Substitutions in a minibinder against a tRNA-specific adenosine deaminase

The target is a tRNA-specific adenosine deaminase from Dialister, an enzyme of the family that converts adenosine to inosine in tRNA.

Target sequence, possibly one domain of the protein: MTDTEYMQIALDEAQKAYHEGEIPIGAVLVYKDIILAADHNRCEATFDPTSHAEVNVIRAASHFLSKWRLTDTRLYVTIEPCPMCAGAIMNARIPHLIYGAANPLYGGIDSCFHIGEGMANHTLDITSGILKEKCQTLMDDFFIHRRK

The site includes a helical face running from target Q8 to E20, a strand region around I34 to A38, the loop residues K32 and D33, and F64 on another helix. The binder has 85 residues and meets this surface with two helices.

Starting binder: RKEEIEEIEEEIRLEVSSMMRMASIYAINIANYFAKIEESEEEGDEEEYEELIEDFELMLRVFKYFMGNDVKRIVEKLKKLKKLQ

Backbone model:
């Protein structure tokens, strides 16, 4: 399985979020060759401001592995994590973060903050731009068409 | 009414496509893990065999969870579509 194939699964989740009226961000957490979790943003459905795609897959994967340190995993997310999710990723000891499009207004990795740099107890390997245009287009379409 | 039906039909198409993509990935992984387990058994690598068995059980448990949830959501949408006729 390639990074693009895993990101397409995350993008599928983002598309489900779009149709549910959620901000269309999806995530996949992979342990070795096993997809442990695939989910999307659920803030509106759950009335929970922390129910971001990243947090949802971290929680599910932790339950499946019966541990909270996810050291043998890769996290795929369609949009650059915000500061909250970047902190959750670091706290979970996830070594590899792969994201699609930047989040220029809120991004915690490279846009507004640089969470994961200079941290004493964990090193985060970052890959960006996987299916970037598709991930960005879905976000753009959502905010253009969502006038409530 | 037609717009609501078309929207649900598009949601079902997305859910089915997503489920099939996930199922294809798991099918490949199941076949590969089964082959690795057989190889480790033939080579007598007890440590690798035990690790592969644990990972295989985990993989099957996760597969059951995801497929079960996908089917449930699709069935719910189909029931909603039937009510709209």
């Amino acid at each position: 399985m390639t990074d693009t194939e895993y990101m397409q699964i995350a993008l599928d989740e983002a598309q489900k979020a779009y149709h549910e009226g959620e901000i269309p961000i999806g995530a996949v957490l992979v342990y070795k060759d096993i997809i442990l979790a695939a989910d999307h943003n659920r803030c509106e459905a759950t009335f929970d401001p922390t129910s971001h795609a990243e947090v949802n897959v971290i929680r599910a994967a932790s339950h499946f592995l019966s541990k909270w340190r996810l050291t043998d995993t890769r996290l795929y997310v369609t949009i650059e994590p915000c500061p909250m999710c970047a902190g959750a990723i670091m706290n979970a000891r996830i070594p590899h973060l792969i994201y699609g499009a930047a989040n220029p207004l809120y991004g915690g990795i490279d846009s507004c903050f640089h969470i994961g740099e200079g941290m004493a107890n964990h090193t985060l390997d970052i890959t960006s731009g996987i299916l970037k245009e598709k991930c960005q287009t879905l976000m753009d379409d959502f905010f253009i068409h969502r006038r409530k | 009414r037609k717009e609501e039906i078309e929207e649900i039909e598009e949601e079902i198409r997305l859910e089915v496509s997503s489920m099939m993509r996930m199922a294809s990935i798991y099918a490949i992984n199941i076949a590969n893990y089964f082959a690795k387990i057989e190889e480790s058994e033939e080579e007598g690598d007890e440590e690798e065999y035990e690790e592969l068995i644990e990972d295989f059980e985990l993989m099957l448990r996760v597969f059951k969870y995801f497929m079960g949830n996908d089917v449930k959501r699709i069935v719910e949408k189909l029931k909603k579509l039937k009510k709209l006729q």

Every structure and binding outcome here is an in silico prediction, with nothing measured. Each variant is compared with the parent sequence, the best design so far. Residues belong to the binder unless marked as the target's.

What do E11S and L58I do, when E11 rests against target H19 and L58 against target Y31, L36 and F64? The pair is predicted to be harmless, and the parent stays. S11 has no stable contact, while I58 shifts to target L65. R61 gains a hydrogen bond to the target F64 backbone, which may offset the losses.

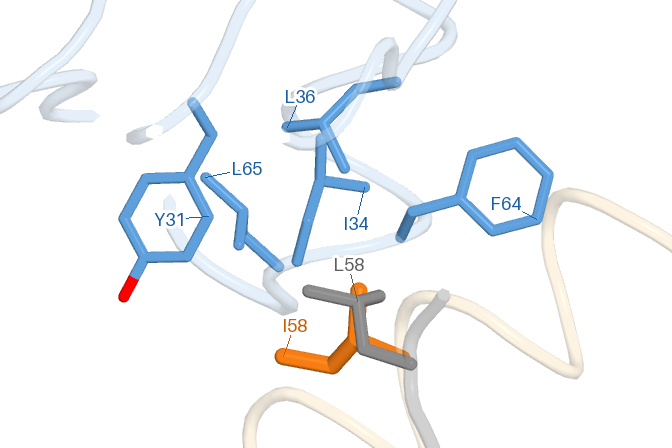
L58I near target Y31, L36, F64 and L65, with the old side chain gray, the new one orange and target residues blue. Dashes in these pictures mark polar contacts in a single prediction; a bond that most other predictions lack is treated as absent in the text.

Next, L14 lies against target Q15 and H19, and Y26 hydrogen-bonds to the target I35 backbone. How do L14M and Y26L fare? The modelled interface deteriorates, so both are dropped. M14 keeps its neighbors and adds target K16, but L26 loses contact. The likelier cause is position 26, since leucine has no hydroxyl to offer the strand.

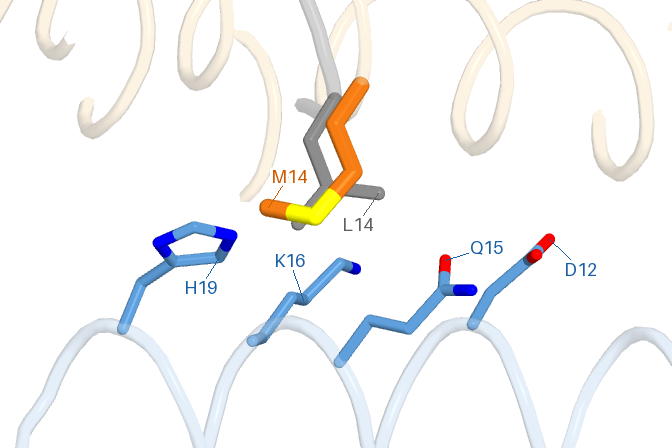
L14M near target D12, Q15, K16 and H19.

What if those two positions change through L14F and Y26N, while E15K removes a salt bridge to target K16? This variant scores below the parent and is discarded. F14 trades target H19 for D12 and K16, and neither K15 nor N26 holds a contact. Asparagine is polar but probably too short to stand in for tyrosine, though the other substitutions may contribute.

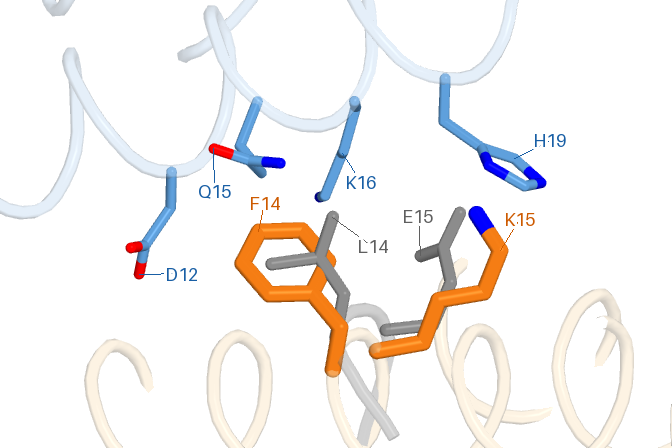
L14F and E15K near target D12, Q15, K16 and H19.

How does L14F do alongside R21H and I25V? In the parent, R21 touches target Q8 and forms a salt bridge with target D12, while I25 meets target M1, I9 and I35. The prediction hardly moves, and the parent is retained. F14 touches target D12 and Q15, H21 meets I9, and V25 keeps only M1. Phenylalanine seems tolerable at 14, which points the previous loss toward position 15 or 26.

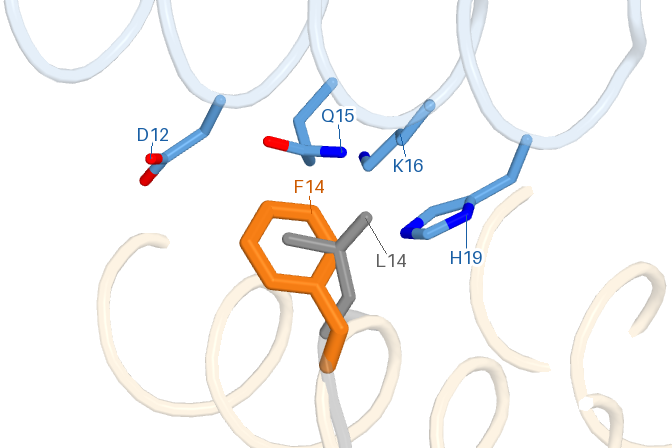
L14F near target D12, Q15, K16 and H19.

Now consider E11Q, I28R and F66Q. E11 sits by target H19, I28 has no lasting contact, and F66 covers target L36, A37 and A38. What follows? The result is a predicted gain, and this variant becomes the parent sequence. Q11 hydrogen-bonds to the target H19 backbone, and E10 now meets that histidine, while R28 and Q66 only graze target M1 and A38. An amide can donate a hydrogen bond where a carboxylate cannot, a plausible explanation, although no substitution is tested alone.

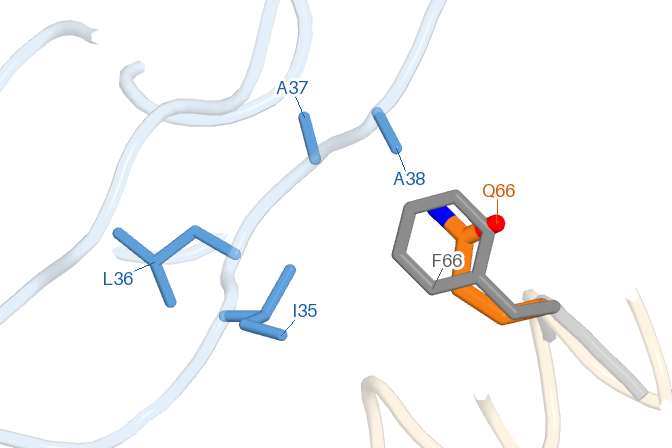
F66Q near target I35, L36, A37 and A38.

What happens with L14Y and S18E, given that L14 touches target Q15 and H19 and S18 hydrogen-bonds to target K16? The predicted loss is large, and neither is kept. Y14 hydrogen-bonds to target D12, but E18 presses its negative charge against that same aspartate, and E10 and Q11 lose their hold on target H19. Repulsion may be unsettling this stretch of helix.

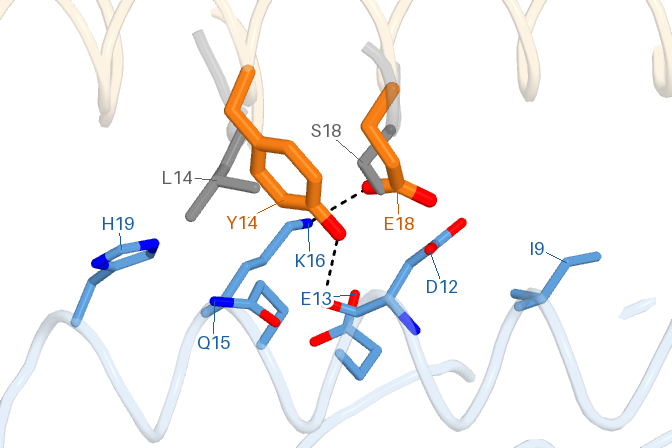
L14Y and S18E near target D12, Q15, K16 and H19.

What about E15K with R21H, which replace the residues salt-bridged to target K16 and D12? The variant scores level with the parent, which stays. K15 pairs with target E20, whose charge E15 had shared, while H21 only brushes target I9 and D12. With both signs of charge nearby, position 15 can apparently find a partner either way.

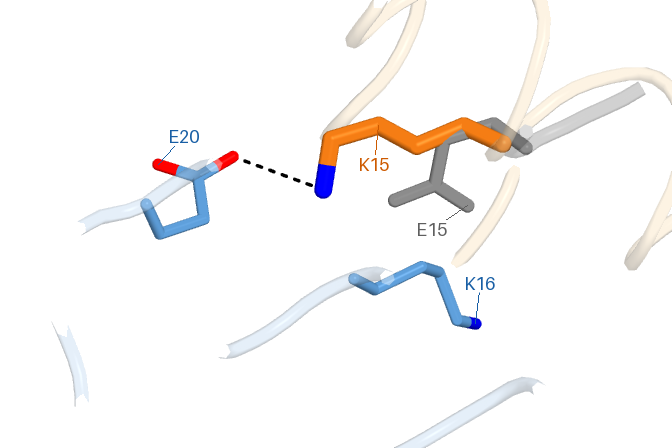
E15K near target K16 and E20.

E10 leans on target H19, and N29 hydrogen-bonds to the target D33 backbone. Do E10I and N29A make a difference? They are predicted to be harmless and are not adopted. I10 still meets the histidine, and A29 keeps just a faint contact with the aspartate, so the N29 bond looks dispensable.

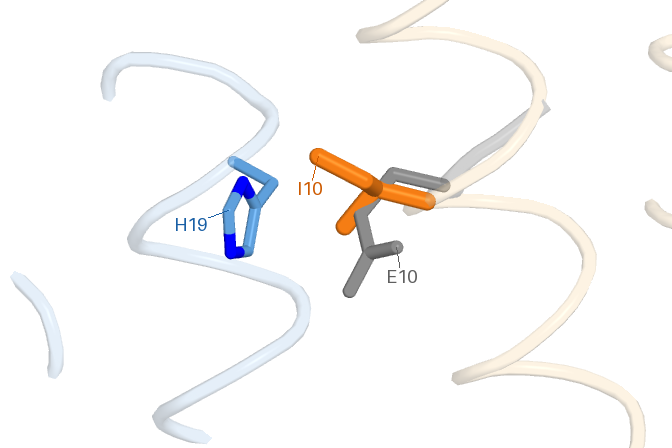
E10I near target H19.

What comes of N29V, M59W and V62L? Besides N29 at the target D33 backbone, these alter M59, on target I34, and V62, on target L36 and F64. The modelled interface deteriorates, leaving the parent in place. V29 skims target D33, and W59 and L62 keep their predecessors' partners. Q66 gains backbone hydrogen bonds, but I25 and Y26 lose target I35, and L58 loses target Y31. The added bulk may push the binder off its seat.

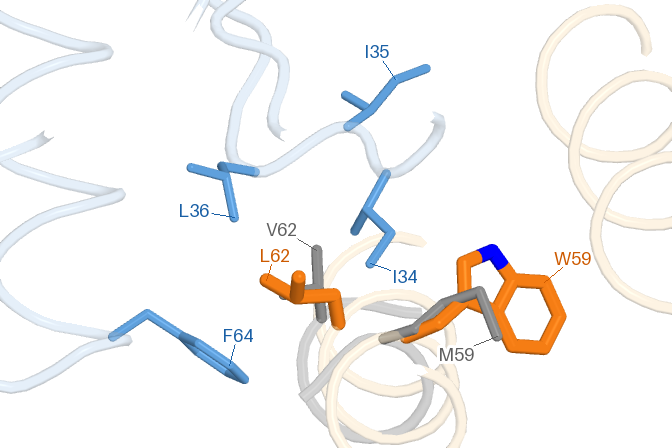
V62L and M59W near target I34, I35, L36 and F64.

How do F34W and M59L compare, where F34 makes no regular target contact and M59 touches target I34? They score above the parent and are carried forward. W34 remains away from the target, L59 still meets target I34, and Y26 adds contact with target I35. Leucine may let the strand sit closer, though an indirect effect of tryptophan is also possible.

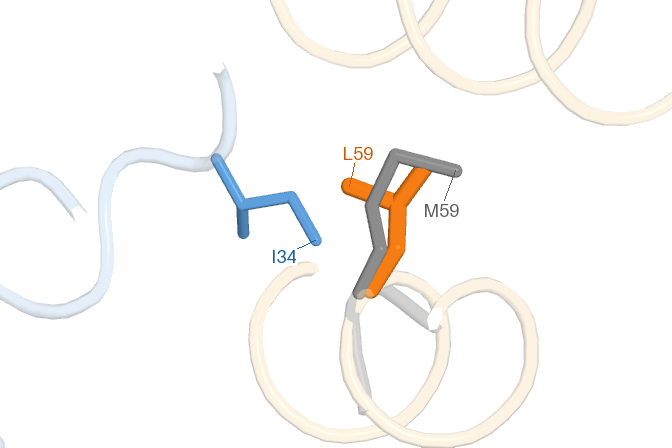
M59L near target I34.

I25 touches target M1, I9 and I35, Y26 both contacts and hydrogen-bonds to target I35, and D55 forms a salt bridge with target K32. What do I25L, Y26F and D55F bring? They bring a large predicted loss and are rejected. L25 loses target I35, F26 only grazes I34 and I35, and F55 moves to I34. Both D55 and E51 give up their salt bridges to target K32. The missing tyrosine hydroxyl is a strong suspect, as the earlier replacements of Y26 also accompany losses.

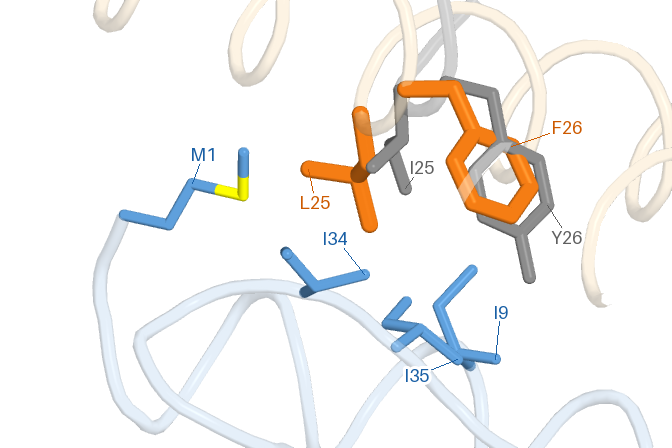
I25L and Y26F near target M1, I9, I34 and I35.

What of Q11S, L14Y and N29K, when Q11 and N29 bond to the target backbone at H19 and D33, and L14 touches target Q15 and H19? This variant falls below the parent in the prediction and is set aside. Y14 hydrogen-bonds to target D12, and K29 to target Y6 and the D33 backbone. S11 touches target H19 without the backbone bond, and I25 loses target I35. The new bonds apparently do not repay these losses, and a bulky tyrosine at 14 may fit poorly.

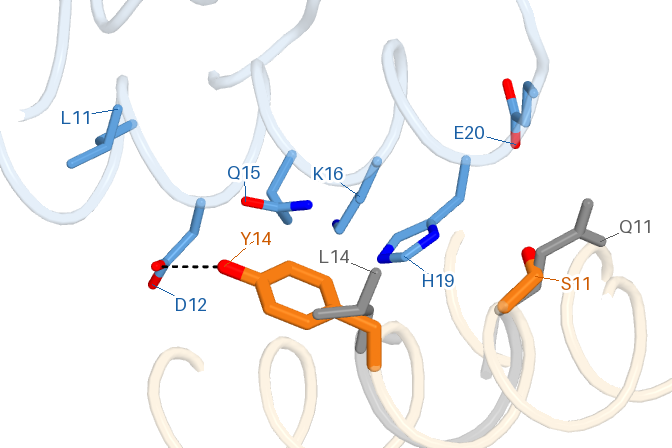
L14Y and Q11S near target D12, Q15, K16, H19 and E20.

E7 lies at the fringe of target H19, and D55 pairs with target K32. How do E7H and D55I turn out? No real change is predicted, so the parent stands. H7 contacts target H19 and hydrogen-bonds to its backbone, while I55 touches target K32, which loses its salt bridges to positions 51 and 55. Either those bridges matter little or the histidine compensates.

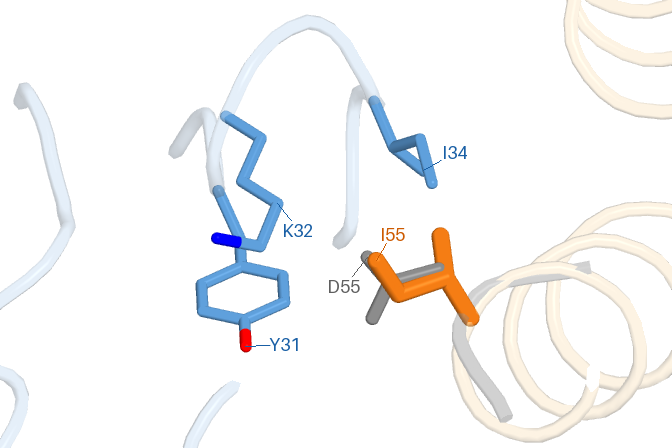
D55I near target Y31, K32 and I34.

And E10T with N29A, revisiting the contacts at target H19 and the target D33 backbone? Again the modelled interface is about the same, and the parent is unchanged. T10 keeps the histidine contact, A29 lightly touches target D33, and K36 forms a salt bridge with that aspartate. Position 10 seems indifferent to the side chains tried.

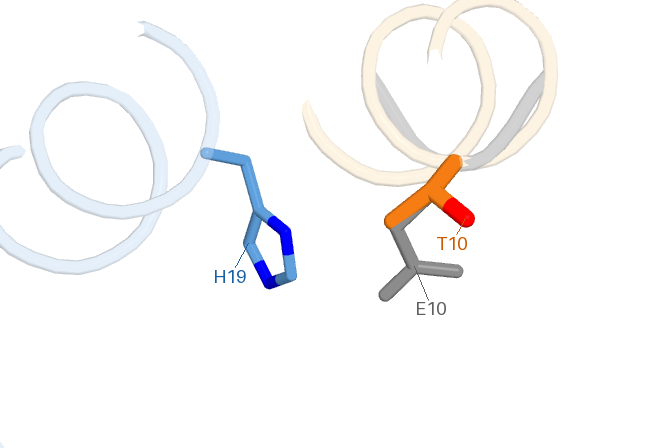
E10T near target H19.

What results from N29H and L58G, with N29 bonded to the target D33 backbone and L58 nestled among target Y31, L36 and F64? The variant scores far below the parent and is abandoned. H29 preserves the hydrogen bond, but G58 touches nothing, and Y26 loses its nonpolar contact with target I35. Glycine probably leaves a hydrophobic gap and weakens the helix, whereas isoleucine there was tolerated.

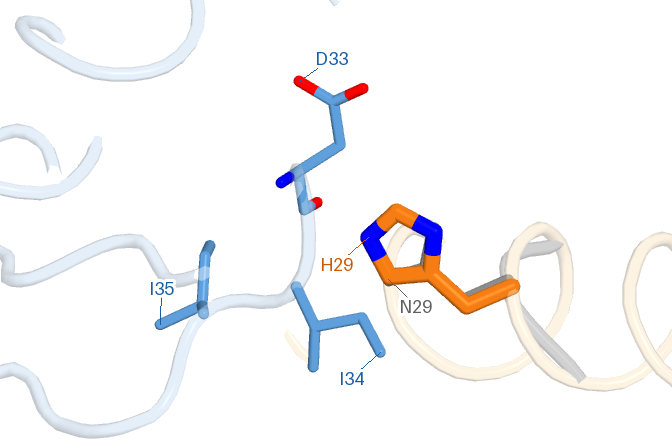
N29H near target D33, I34 and I35.

How do E7L and I25V perform, starting from E7 at the edge of target H19 and I25 against target M1, I9 and I35? The pair is predicted to be helpful and becomes the parent sequence. L7 settles against the histidine, V25 keeps only target M1, and R21 gains contact with target I9 and D12. Leucine may cover the ring better than glutamate, and valine may leave room for R21, but their effects cannot be separated.

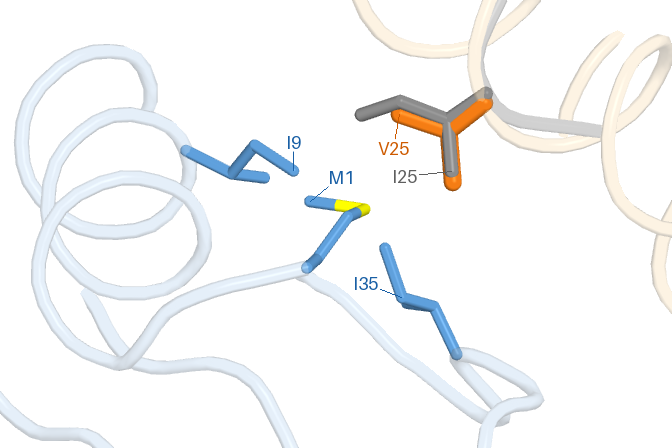
I25V near target M1, I9 and I35.

That last variant is the best overall, with a confidently modelled interface and a large predicted gain over the start. It carries E7L, E11Q, I25V, I28R, F34W, M59L and F66Q.

Final binder: RKEEIELIEEQIRLEVSSMMRMASVYARNIANYWAKIEESEEEGDEEEYEELIEDFELLLRVFKYQMGNDVKRIVEKLKKLKKLQ

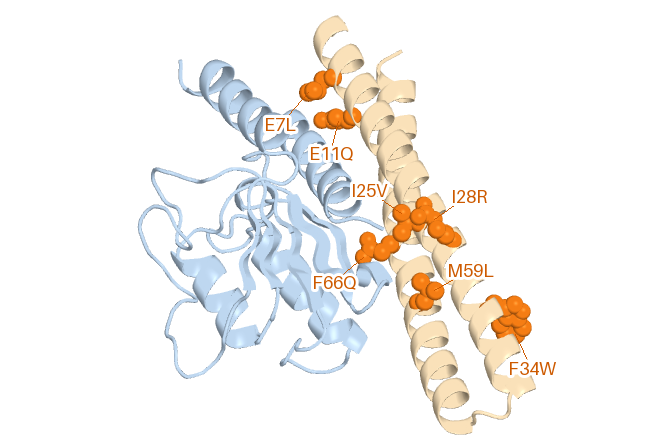
The final complex, with the target pale blue, the binder pale orange and side chains that differ from the start as orange spheres.

The predictions favor a binder anchored on the target's strand region. That means tyrosine at 26, bonded to the target I35 backbone, and moderately sized hydrophobic residues at 58, 59 and 62 against target Y31, I34, L36 and F64. Along the target helix, they favor leucine at 7 and glutamine at 11 beside H19, leucine at 14, and a small polar residue at 18 near K16. Positions 10, 15, 21 and 29 appear more forgiving. Though each was tested only with other substitutions, the changes to avoid are replacing Y26, glycine at 58, added bulk at 59 and 62, tyrosine at 14, and an acid at 18 beside target D12.